The target is a nicotinamide-nucleotide amidohydrolase family protein from an Actinomycetota bacterium.

Target sequence: MTEPSVATALIDSLRQSGLKLAVAESLTGGQVAAAIVDVPGASDVFLGGVVAYATAAKTGMLGLSPALLESRGAVDADVAAEMARSCAERFATSCGVSKDRVLGLSSTGVAGPASQDGKPAGTVYVAACLGESIQVLDFHFEGDRNQVREQATQSALGLAVSLLRQL

Starting nanobody, numbered sequentially along the chain: QVQLAESGGGLVQPGGSLRLSCSASGGSFRIILMGWYRQAPGKQRELVASIIPTDFEITNYADSVKGRFTISRDNVEKRVYLEMNNLKPEDTAVYYCNARHSLDHYWGQGTQVTVSS

A model of the two together, with the target as the first chain:
């Protein structure tokens, strides 16, 4: 018995499309990558990920503009978009894969219980980037810290599947 | 461009049920999230429920409607439903269908739901 997980669906879709995956996580702390790696055969498509938790790490590890981070804070739609774009590009370069064949997937937000950057707990952005196409979703999730992180993880994976499986 | 058509609103007594429907047509972009918002007189438009339209129906609900409302999707057509049960006077509002392409929101014209004894 098993109903396939959203992570399984993502890997199958990437494999069928000849695409690779890279992730950049903040509030989810590696949960997106872990959900992906849980699936046998993930190595066919998954290049890896970065947990860029500190704001400075977003610049140092992902090359995000310090001016953007200073003006918008780390919990922002443009920051999520740049995290997704940058991780796709960096993993493509490091792994010798064309960047237009790497889906970048990102998450940033406020898990709580305290607010951050003027945003209340539960504020989350997830983004997916493939080639020149970038999709960003914003959410306000309810629940405790771990519930917010889990919802952000599932929503990031869902966004990736939705992007690959045209409506 | 994208056109959203709502139906199913009306007048109902407290404790009653309604089912809203929304269909999406037109547009050449991907719709990556659909949902329902509502706006009562003098209040801000607020999220009621949303769904990422995949086989897994990844959903999100406002706390005020959890357990009473259910969002679902017809996978064959670009259509979403909102089943509203155990309706309360506080649910009275204009309900708007919403579709998302990235951060852009597309809206229907709205359908009035009135819960009154």
């Amino acid at each position: 018995m098993t109903e396939p997980s959203v992570a399984t669906a993502l890997i199958d879709s990437l494999r069928q499309s000849g695409l690779k995956l890279a992730v950049a996580e903040s509030l989810t702390g590696g949960q997106v990558a872990a959900a992906i790696v849980d699936v046998p055969g993930a190595s066919d498509v998954f290049l890896g990920g970065v947990v860029a938790y500190a704001t400075a790490a977003k610049t140092g590890m992902l090359g995000l503009s310090p001016a953007l981070l200073e003006s918008r804070g780390a919990v922002d739609a443009d920051v999520a978009a740049e995290m997704a774009r940058s991780c796709a590009e960096r993993f493509a370069t490091s792994c010798g894969v064309s960047k237009d064949r790497v889906l970048g997937l990102s998450s940033t937000g406020v898990a709580g219980p305290a607010s951050q950057d003027g945003k209340p707990a539960g504020t989350v952005y997830v983004a997916a980037c493939l080639g020149e196409s970038i999709q960003v979703l914003d959410f306000h999730f309810e629940g405790d810290r771990n519930q917010v992180r889990e919802q952000a993880t599932q929503s990031a994976l869902g966004l990736a599947v939705s992007l690959l499986r045209q409506l | 461009q994208v056109q959203l058509a709502e139906s199913g609103g009306g007048l109902v007594q407290p404790g009653g049920s309604l089912r809203l429907s929304c269909s999406a047509s037109g547009g050449s972009f991907r719709i990556i999230l659909m949902g329902w918002y509502r706006q009562a007189p003098g209040k801000q438009r607020e999220l009621v429920a949303s769904i990422i339209p995949t086989d897994f129906e990844i959903t999100n609900y406002a706390d005020s409607v959890k357990g009473r409302f259910t969002i679902s999707r017809d996978n064959v057509e670009k259509r979403v439903y909102l089943e509203m049960n155990n309706l309360k006077p506080e649910d009275t509002a204009v309900y708007y269908c919403n579709a998302r392409h990235s951060l852009d929101h597309y809206w229907g014209q709205g359908t009035q739901v009135t819960v009154s004894s």

All structures here are computed, so every effect on binding is a prediction rather than a measurement.

## Round 1

The binder's Arg30 rests on target Gln166, Leu33 on Leu137 and Phe139, and Ser102 hydrogen-bonds with Gln135 and Val136. What does R30Y+L33Y+S102G do?

It is predicted to destabilize the complex severely, leaving no reliable pose, so the starting design stays. Glycine removes a hydroxyl and loosens CDR3, though either tyrosine could also be responsible.

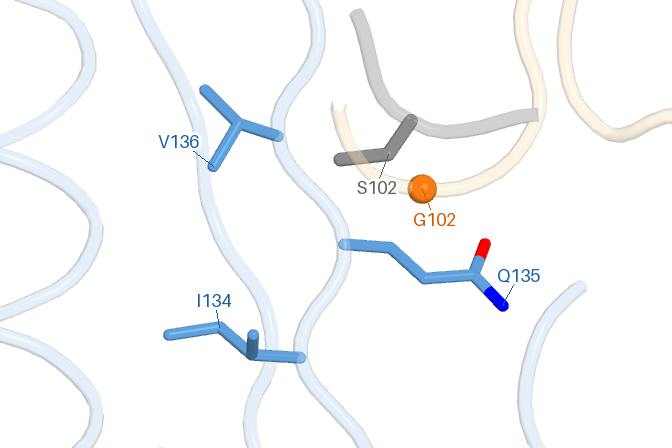
S102G near target Ile134, Gln135 and Val136, with old side chains gray, new ones orange and target residues blue. These views use one predicted model apiece and draw its polar contacts as dashes; the text goes by what most predictions agree on, which may be fewer bonds.

## Round 2

Binder Ile52 sits against target Leu137, Ser155 and Gly158, and Leu103 against Ala77 and Val136. How does I52V+L103S fare?

Strong destabilization is predicted, with no dependable placement, and the pair is dropped. Both mutations remove nonpolar surface, which may leave gaps.

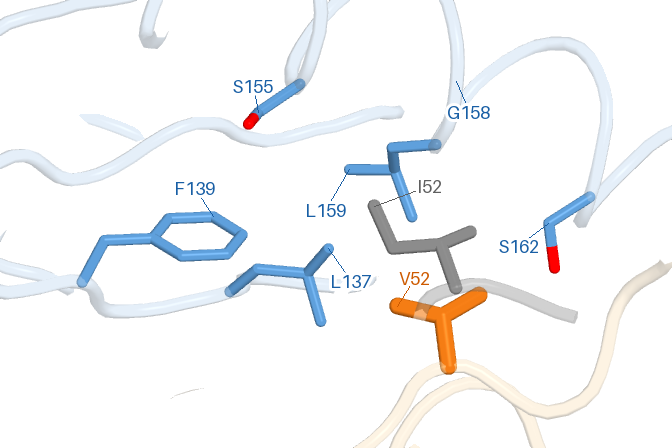
I52V near target Leu137, Ser155 and Gly158.

## Round 3

Binder Pro53 only grazes target Ser162, while Leu103 covers Ala77 and Val136. What follows from P53T+L103A?

This pair is predicted to destabilize the complex greatly and is discarded. The pose becomes uncertain, perhaps because alanine cannot reach as far as leucine or because losing proline loosens CDR2.

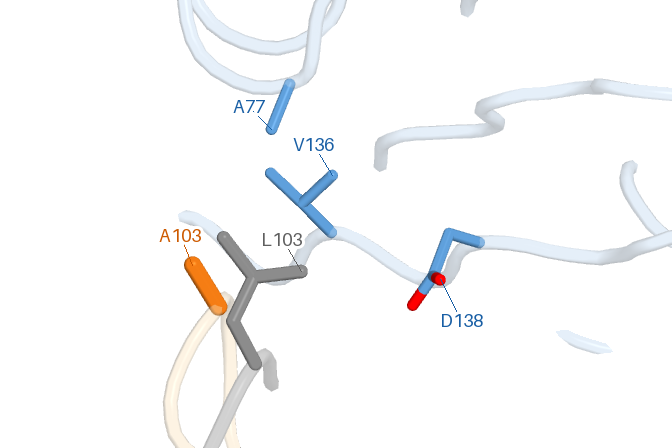
L103A near target Ala77 and Val136.

## Round 4

Binder His101 brushes target Gln135, and Ser102 bonds to the Val136 backbone and, through its own backbone, to Gln135. What is the effect of H101Q+S102F?

The complex is predicted to be much less stable, with no clear arrangement, so neither mutation stays. Phenylalanine lacks a hydroxyl and may crowd the target's strand.

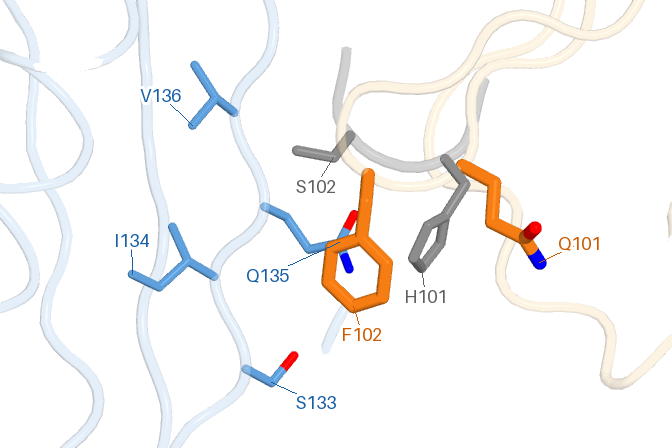
H101Q+S102F overlaid on the earlier pose, near target Gln135 and Val136.

## Round 5

Binder Leu33 lies on target Leu137 and Phe139, and Pro53 skims Ser162. What happens with L33D+P53F?

The pair is predicted to destabilize the complex and is set aside. Phe53 forms a backbone hydrogen bond to Ser162, but Asp33 leaves Phe139 and hardly reaches Leu137. A charge probably suits this hydrophobic patch poorly.

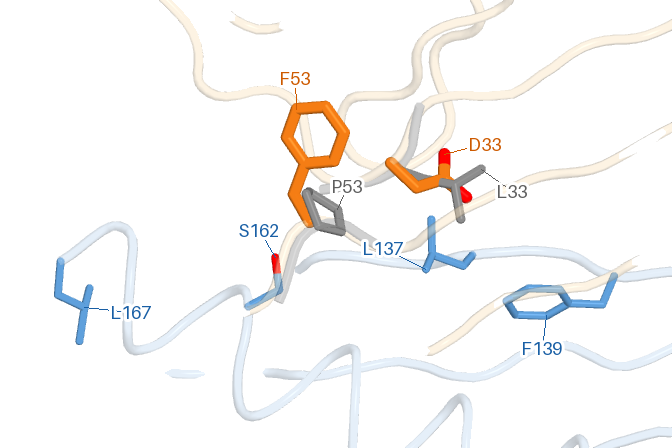
L33D+P53F near target Leu137, Phe139 and Ser162.

## Round 6

Binder Pro53 lightly contacts target Ser162, as Ile58 does Val6, Gln154, Ser155 and Gly158. How does P53L+I58N compare with the start?

Destabilization is predicted, and the start remains the best design so far. Leu53 still just grazes Ser162, while Asn58 hydrogen-bonds to the Gln154 backbone. That bond may not repay the cost of stripping water from an amide.

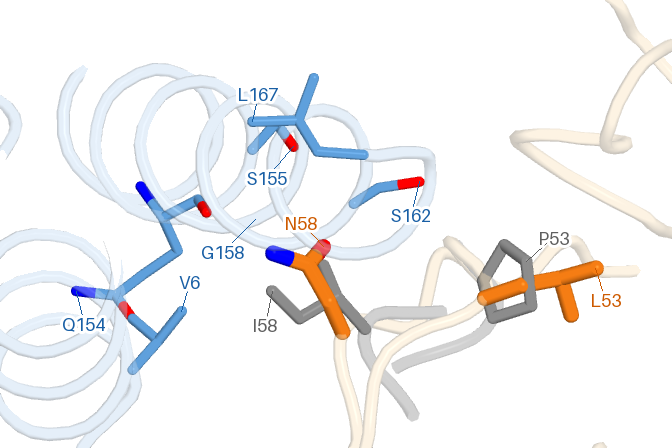
P53L+I58N near target Val6, Gln154 and Ser162.

## Round 7

Binder Pro53 skims target Ser162, and Phe56 lies across Pro4, Ser5, Val6 and Ala9. What does P53M+F56L bring?

It is predicted to stabilize the complex and is carried forward. Met53 reaches the target's terminal Leu167, while Leu56 keeps Val6, which binder Ile58 now also leans on. Methionine's flexible reach may help, though the two mutations cannot be separated.

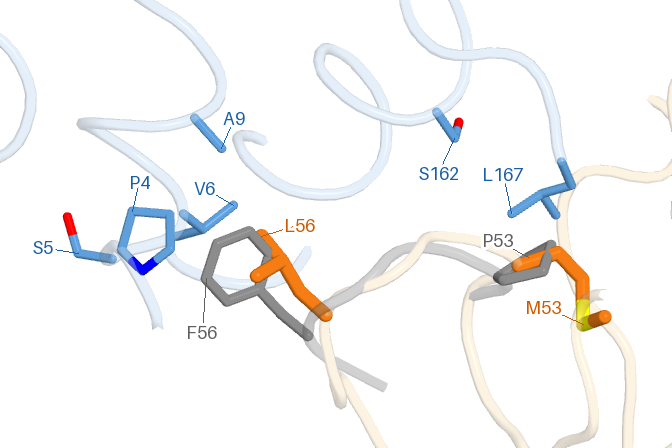
P53M+F56L near target Val6, Ala9 and Leu167.

## Round 8

Binder Ile52 now rests on target Ser155 and Gly158, and Leu103 still on Ala77 and Val136. What comes of I52V+L103I?

These mutations are predicted to destabilize the complex sharply and are dropped. No trustworthy pose emerges. Both retain hydrophobic character, so size or branching may matter at one or both sites.

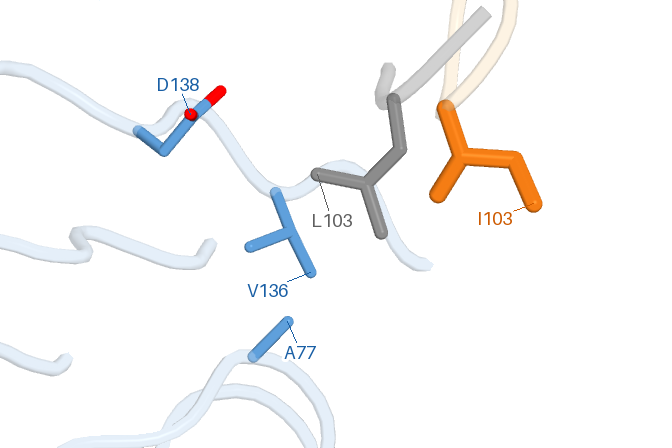
L103I overlaid on the earlier pose, near target Ala77 and Val136.

## Round 9

Binder Arg30 now touches target Leu163, and Ser102 bonds with Gln135 and Val136. Where does R30L+S102T lead?

Predicted stability falls, so the round 7 design stays. Leu30 contacts Gln166, and binder Ile31 and Met53 gain backbone hydrogen bonds to Gln166 and Ser162. Thr102 keeps the Val136 bond but loses Gln135, suggesting that its extra methyl fits awkwardly.

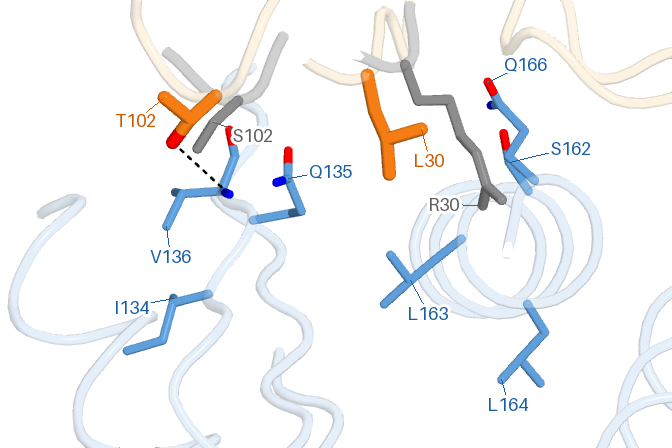
R30L+S102T near target Gln135, Val136, Leu163 and Gln166.

## Round 10

Binder Ile52 meets target Ser155 and Gly158, and Asp55 forms a salt bridge with Arg165. What does I52L+D55Y do?

A large destabilization is predicted, without a credible pose, and both are discarded. Tyrosine cannot supply the negative charge, and leucine may fit differently against the helix.

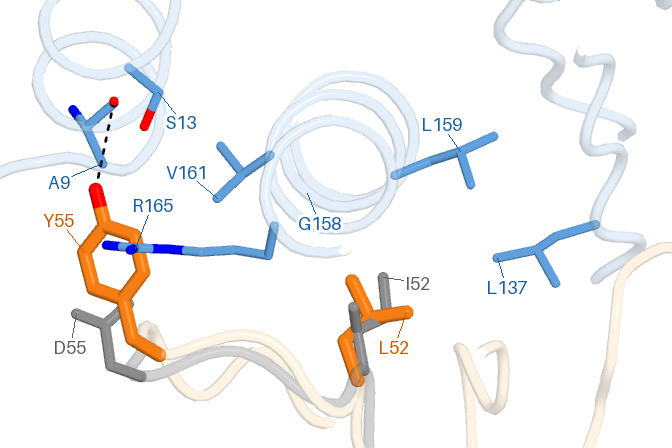
I52L+D55Y near target Gly158 and Arg165.

## Round 11

Binder Asp55 pairs with target Arg165, and Leu103 contacts Ala77 and Val136. How does D55K+L103Y turn out?

The pair is predicted to destabilize the complex heavily and is not kept. The binder's placement is unresolved. Lysine would likely repel Arg165, though Tyr103 may contribute too.

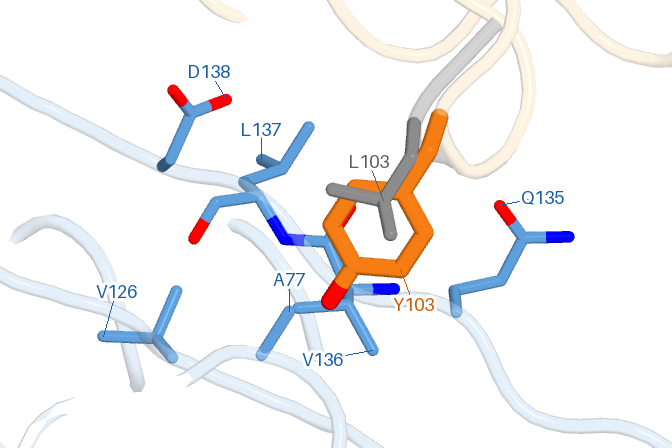
L103Y overlaid on the earlier pose, near target Ala77 and Val136.

## Round 12

Binder Asp55 bridges to target Arg165, while His101 just reaches Gln135. What is the result of D55E+H101N?

The complex is predicted to lose much of its stability, and the pair is dropped. No reliable pose remains. Glutamate preserves the charge and His101 has little contact to lose, so the contacts do not explain this.

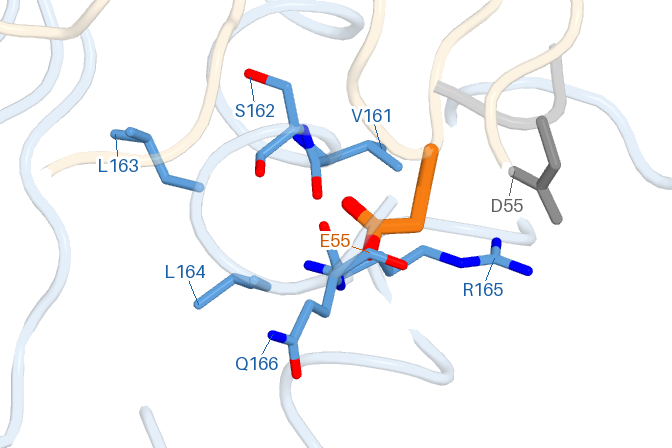
D55E overlaid on the earlier pose, near target Arg165.

## Round 13

Binder Leu33 covers target Leu137 and Phe139, and Thr54 sits against Ser162. What happens with L33Y+T54L?

Severe destabilization is predicted, with no settled pose, so neither stays. Both side chains grow and may crowd the interface. L33Y also appears in round 1, making it a suspect, although it is never tried alone.

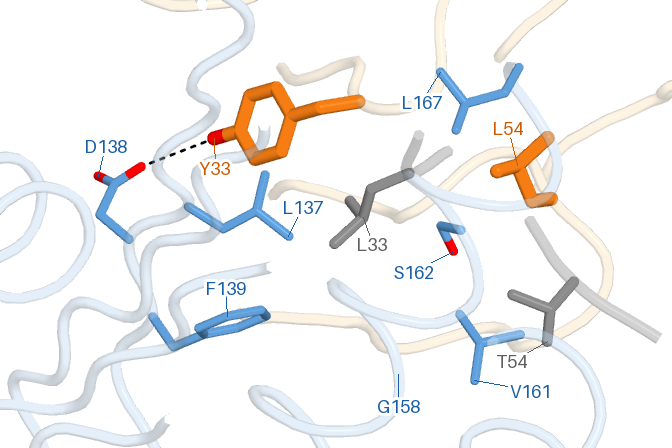
L33Y+T54L near target Leu137, Phe139 and Ser162.

## Round 14

Binder Leu33 touches target Leu137 and Phe139, and Leu103 touches Ala77 and Val136. How does L33F+L103W fare?

It is predicted to destabilize the complex and is set aside. Both rings retain the old contacts, and Trp103 adds Ala81. Binder Ser102, however, trades its Val136 backbone bond for one to Ile134, suggesting that the added bulk shifts CDR3.

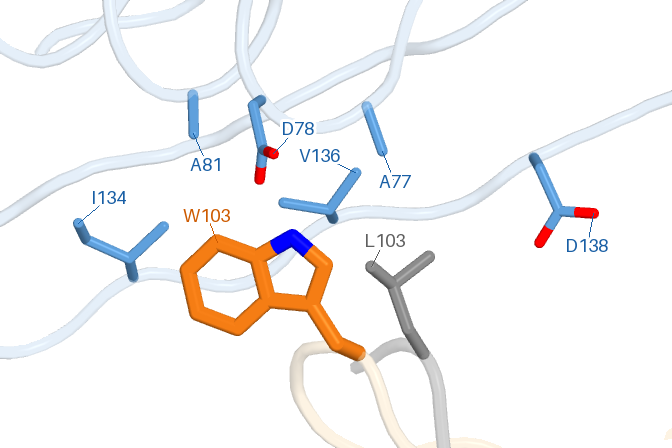
L103W near target Ala77, Ala81 and Val136.

## Round 15

Binder Leu33 lies on target Leu137 and Phe139, Ile58 on Val6, and Ser102 bonds with Gln135 and Val136. What follows from L33M+I58T+S102V?

The trio is predicted to destabilize the complex greatly and is discarded. Its pose is uncertain. Valine lacks the hydroxyl that presumably holds the Val136 backbone, but the other mutations may share the blame.

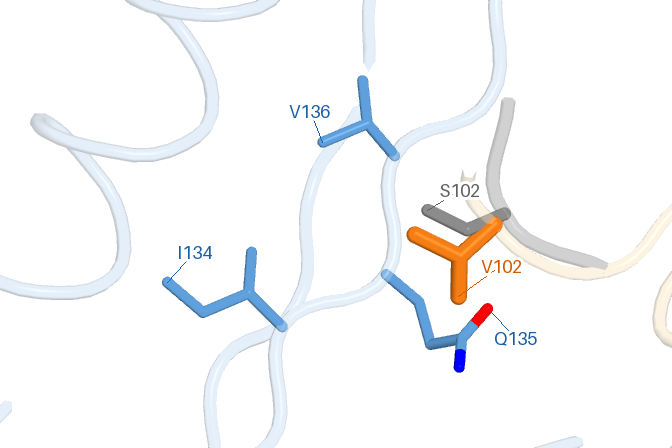
S102V overlaid on the earlier pose, near target Gln135 and Val136.

## Round 16

Binder Arg30 touches target Leu163, Ile32 meets Gln135 and Leu137, and Glu57 has no lasting contact. What does R30P+I32L+E57N do?

It is predicted to stabilize the complex strongly and becomes the best design so far. Pro30 rests on Gln166, Leu32 spans Gln135 and Ser162, and Asn57 remains unengaged. Binder Ile31 and Met53 gain backbone bonds to Gln166 and Ser162, and Leu56 reaches Val161, while Ser102 loses its backbone bond to Gln135.

The same new bonds appear in round 9, so they alone cannot explain the gain. Proline may stiffen CDR1 while leucine fits between strand and helix.

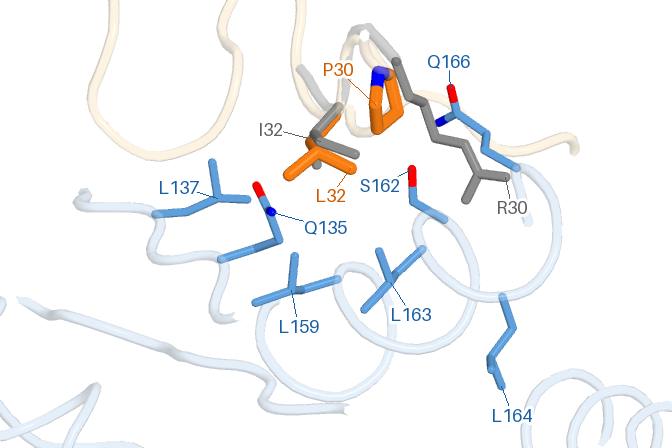
R30P+I32L near target Gln135, Ser162 and Gln166.

## Round 17

Binder Leu32 contacts target Gln135 and Ser162, and His101 grazes Gln135. What is the effect of L32I+H101R?

Destabilization is predicted, so the round 16 design stands. Ile32 moves to Leu137 and Leu163, Arg101 only brushes Gln135, and Ser102 regains its backbone bond there. Leucine's shape may suit position 32 better, though arginine could also carry a cost.

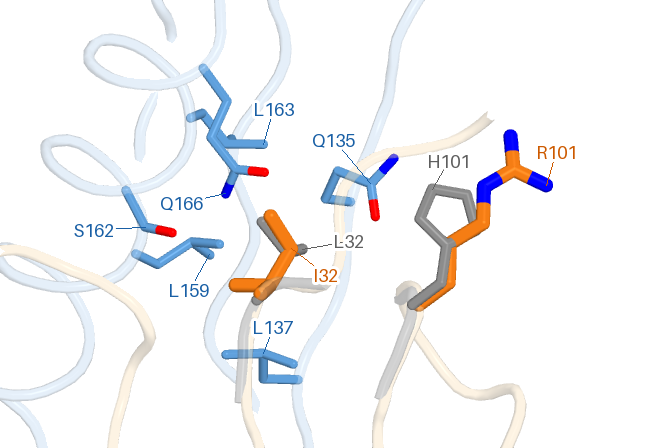
L32I+H101R near target Gln135, Leu137, Ser162 and Leu163.

## Round 18

Binder Asp55 pairs with target Arg165, and Leu56 touches Val6, Ala9 and Val161. What comes of D55E+L56F?

The pair is predicted to stabilize the complex and is kept. Glu55 maintains the salt bridge, Phe56 covers Ser5, Val6 and Ala9, and binder Asn60 gains a hydrogen bond to the His140 backbone. The ring may cover this helix more fully. D55E's setback in round 12 may therefore reflect its partner H101N or the earlier background.

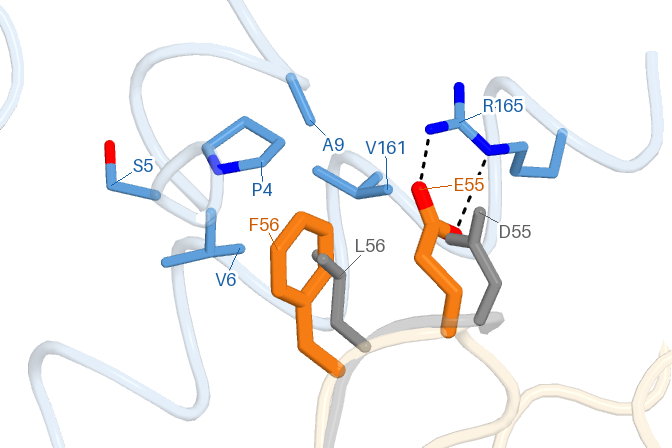
D55E+L56F near target Ser5, Val6, Ala9 and Arg165.

## What the target wants from a binder

The best design overall carries R30P+I32L+P53M+D55E+E57N and is predicted to form a far more stable complex than the start.

Final sequence: QVQLAESGGGLVQPGGSLRLSCSASGGSFPILLMGWYRQAPGKQRELVASIIMTEFNITNYADSVKGRFTISRDNVEKRVYLEMNNLKPEDTAVYYCNARHSLDHYWGQGTQVTVSS

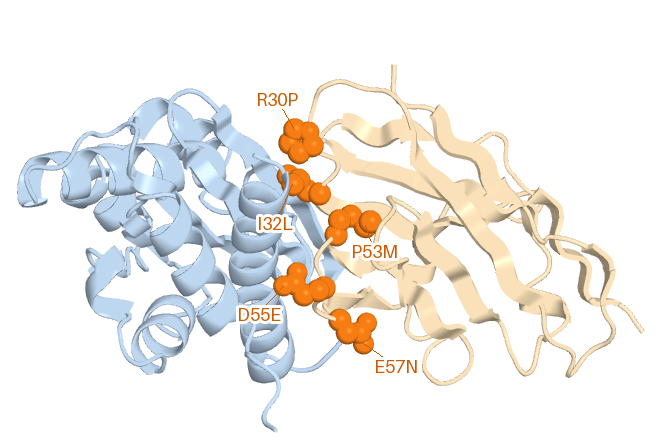
The final complex, with the target pale blue, the binder pale orange and side chains that differ from the start as orange spheres.

Along the target's strand from Gln135 to Phe141, the predictions favor hydrophobic residues of moderate size with well-placed polar partners. Binder Leu33 covers Leu137 and Phe139, and Leu103 covers Val136 and nearby Ala77. A small Ser102 bonds to the Val136 backbone, His101 bonds to Gln135, and Arg100 forms a salt bridge with Asp138.

Along the target's last helix, they favor binder Pro30 against Gln166, Leu32 between helix and strand, Ile52 on Ser155 and Gly158, and Met53 and Thr54 beside Ser162. Position 55 is best kept acidic, facing Arg165, and position 56 hydrophobic, over Val6 and Ala9 of the first helix.

The predictions argue against a charge at binder position 33, larger rings at 33 or 103, shrinking 52 or 103, and losing the hydroxyl at 102 or the acid at 55. Even similar replacements at 33, 52, 102 and 103 appear only in less favorable designs. Because every round combines mutations, each of these preferences remains an inference.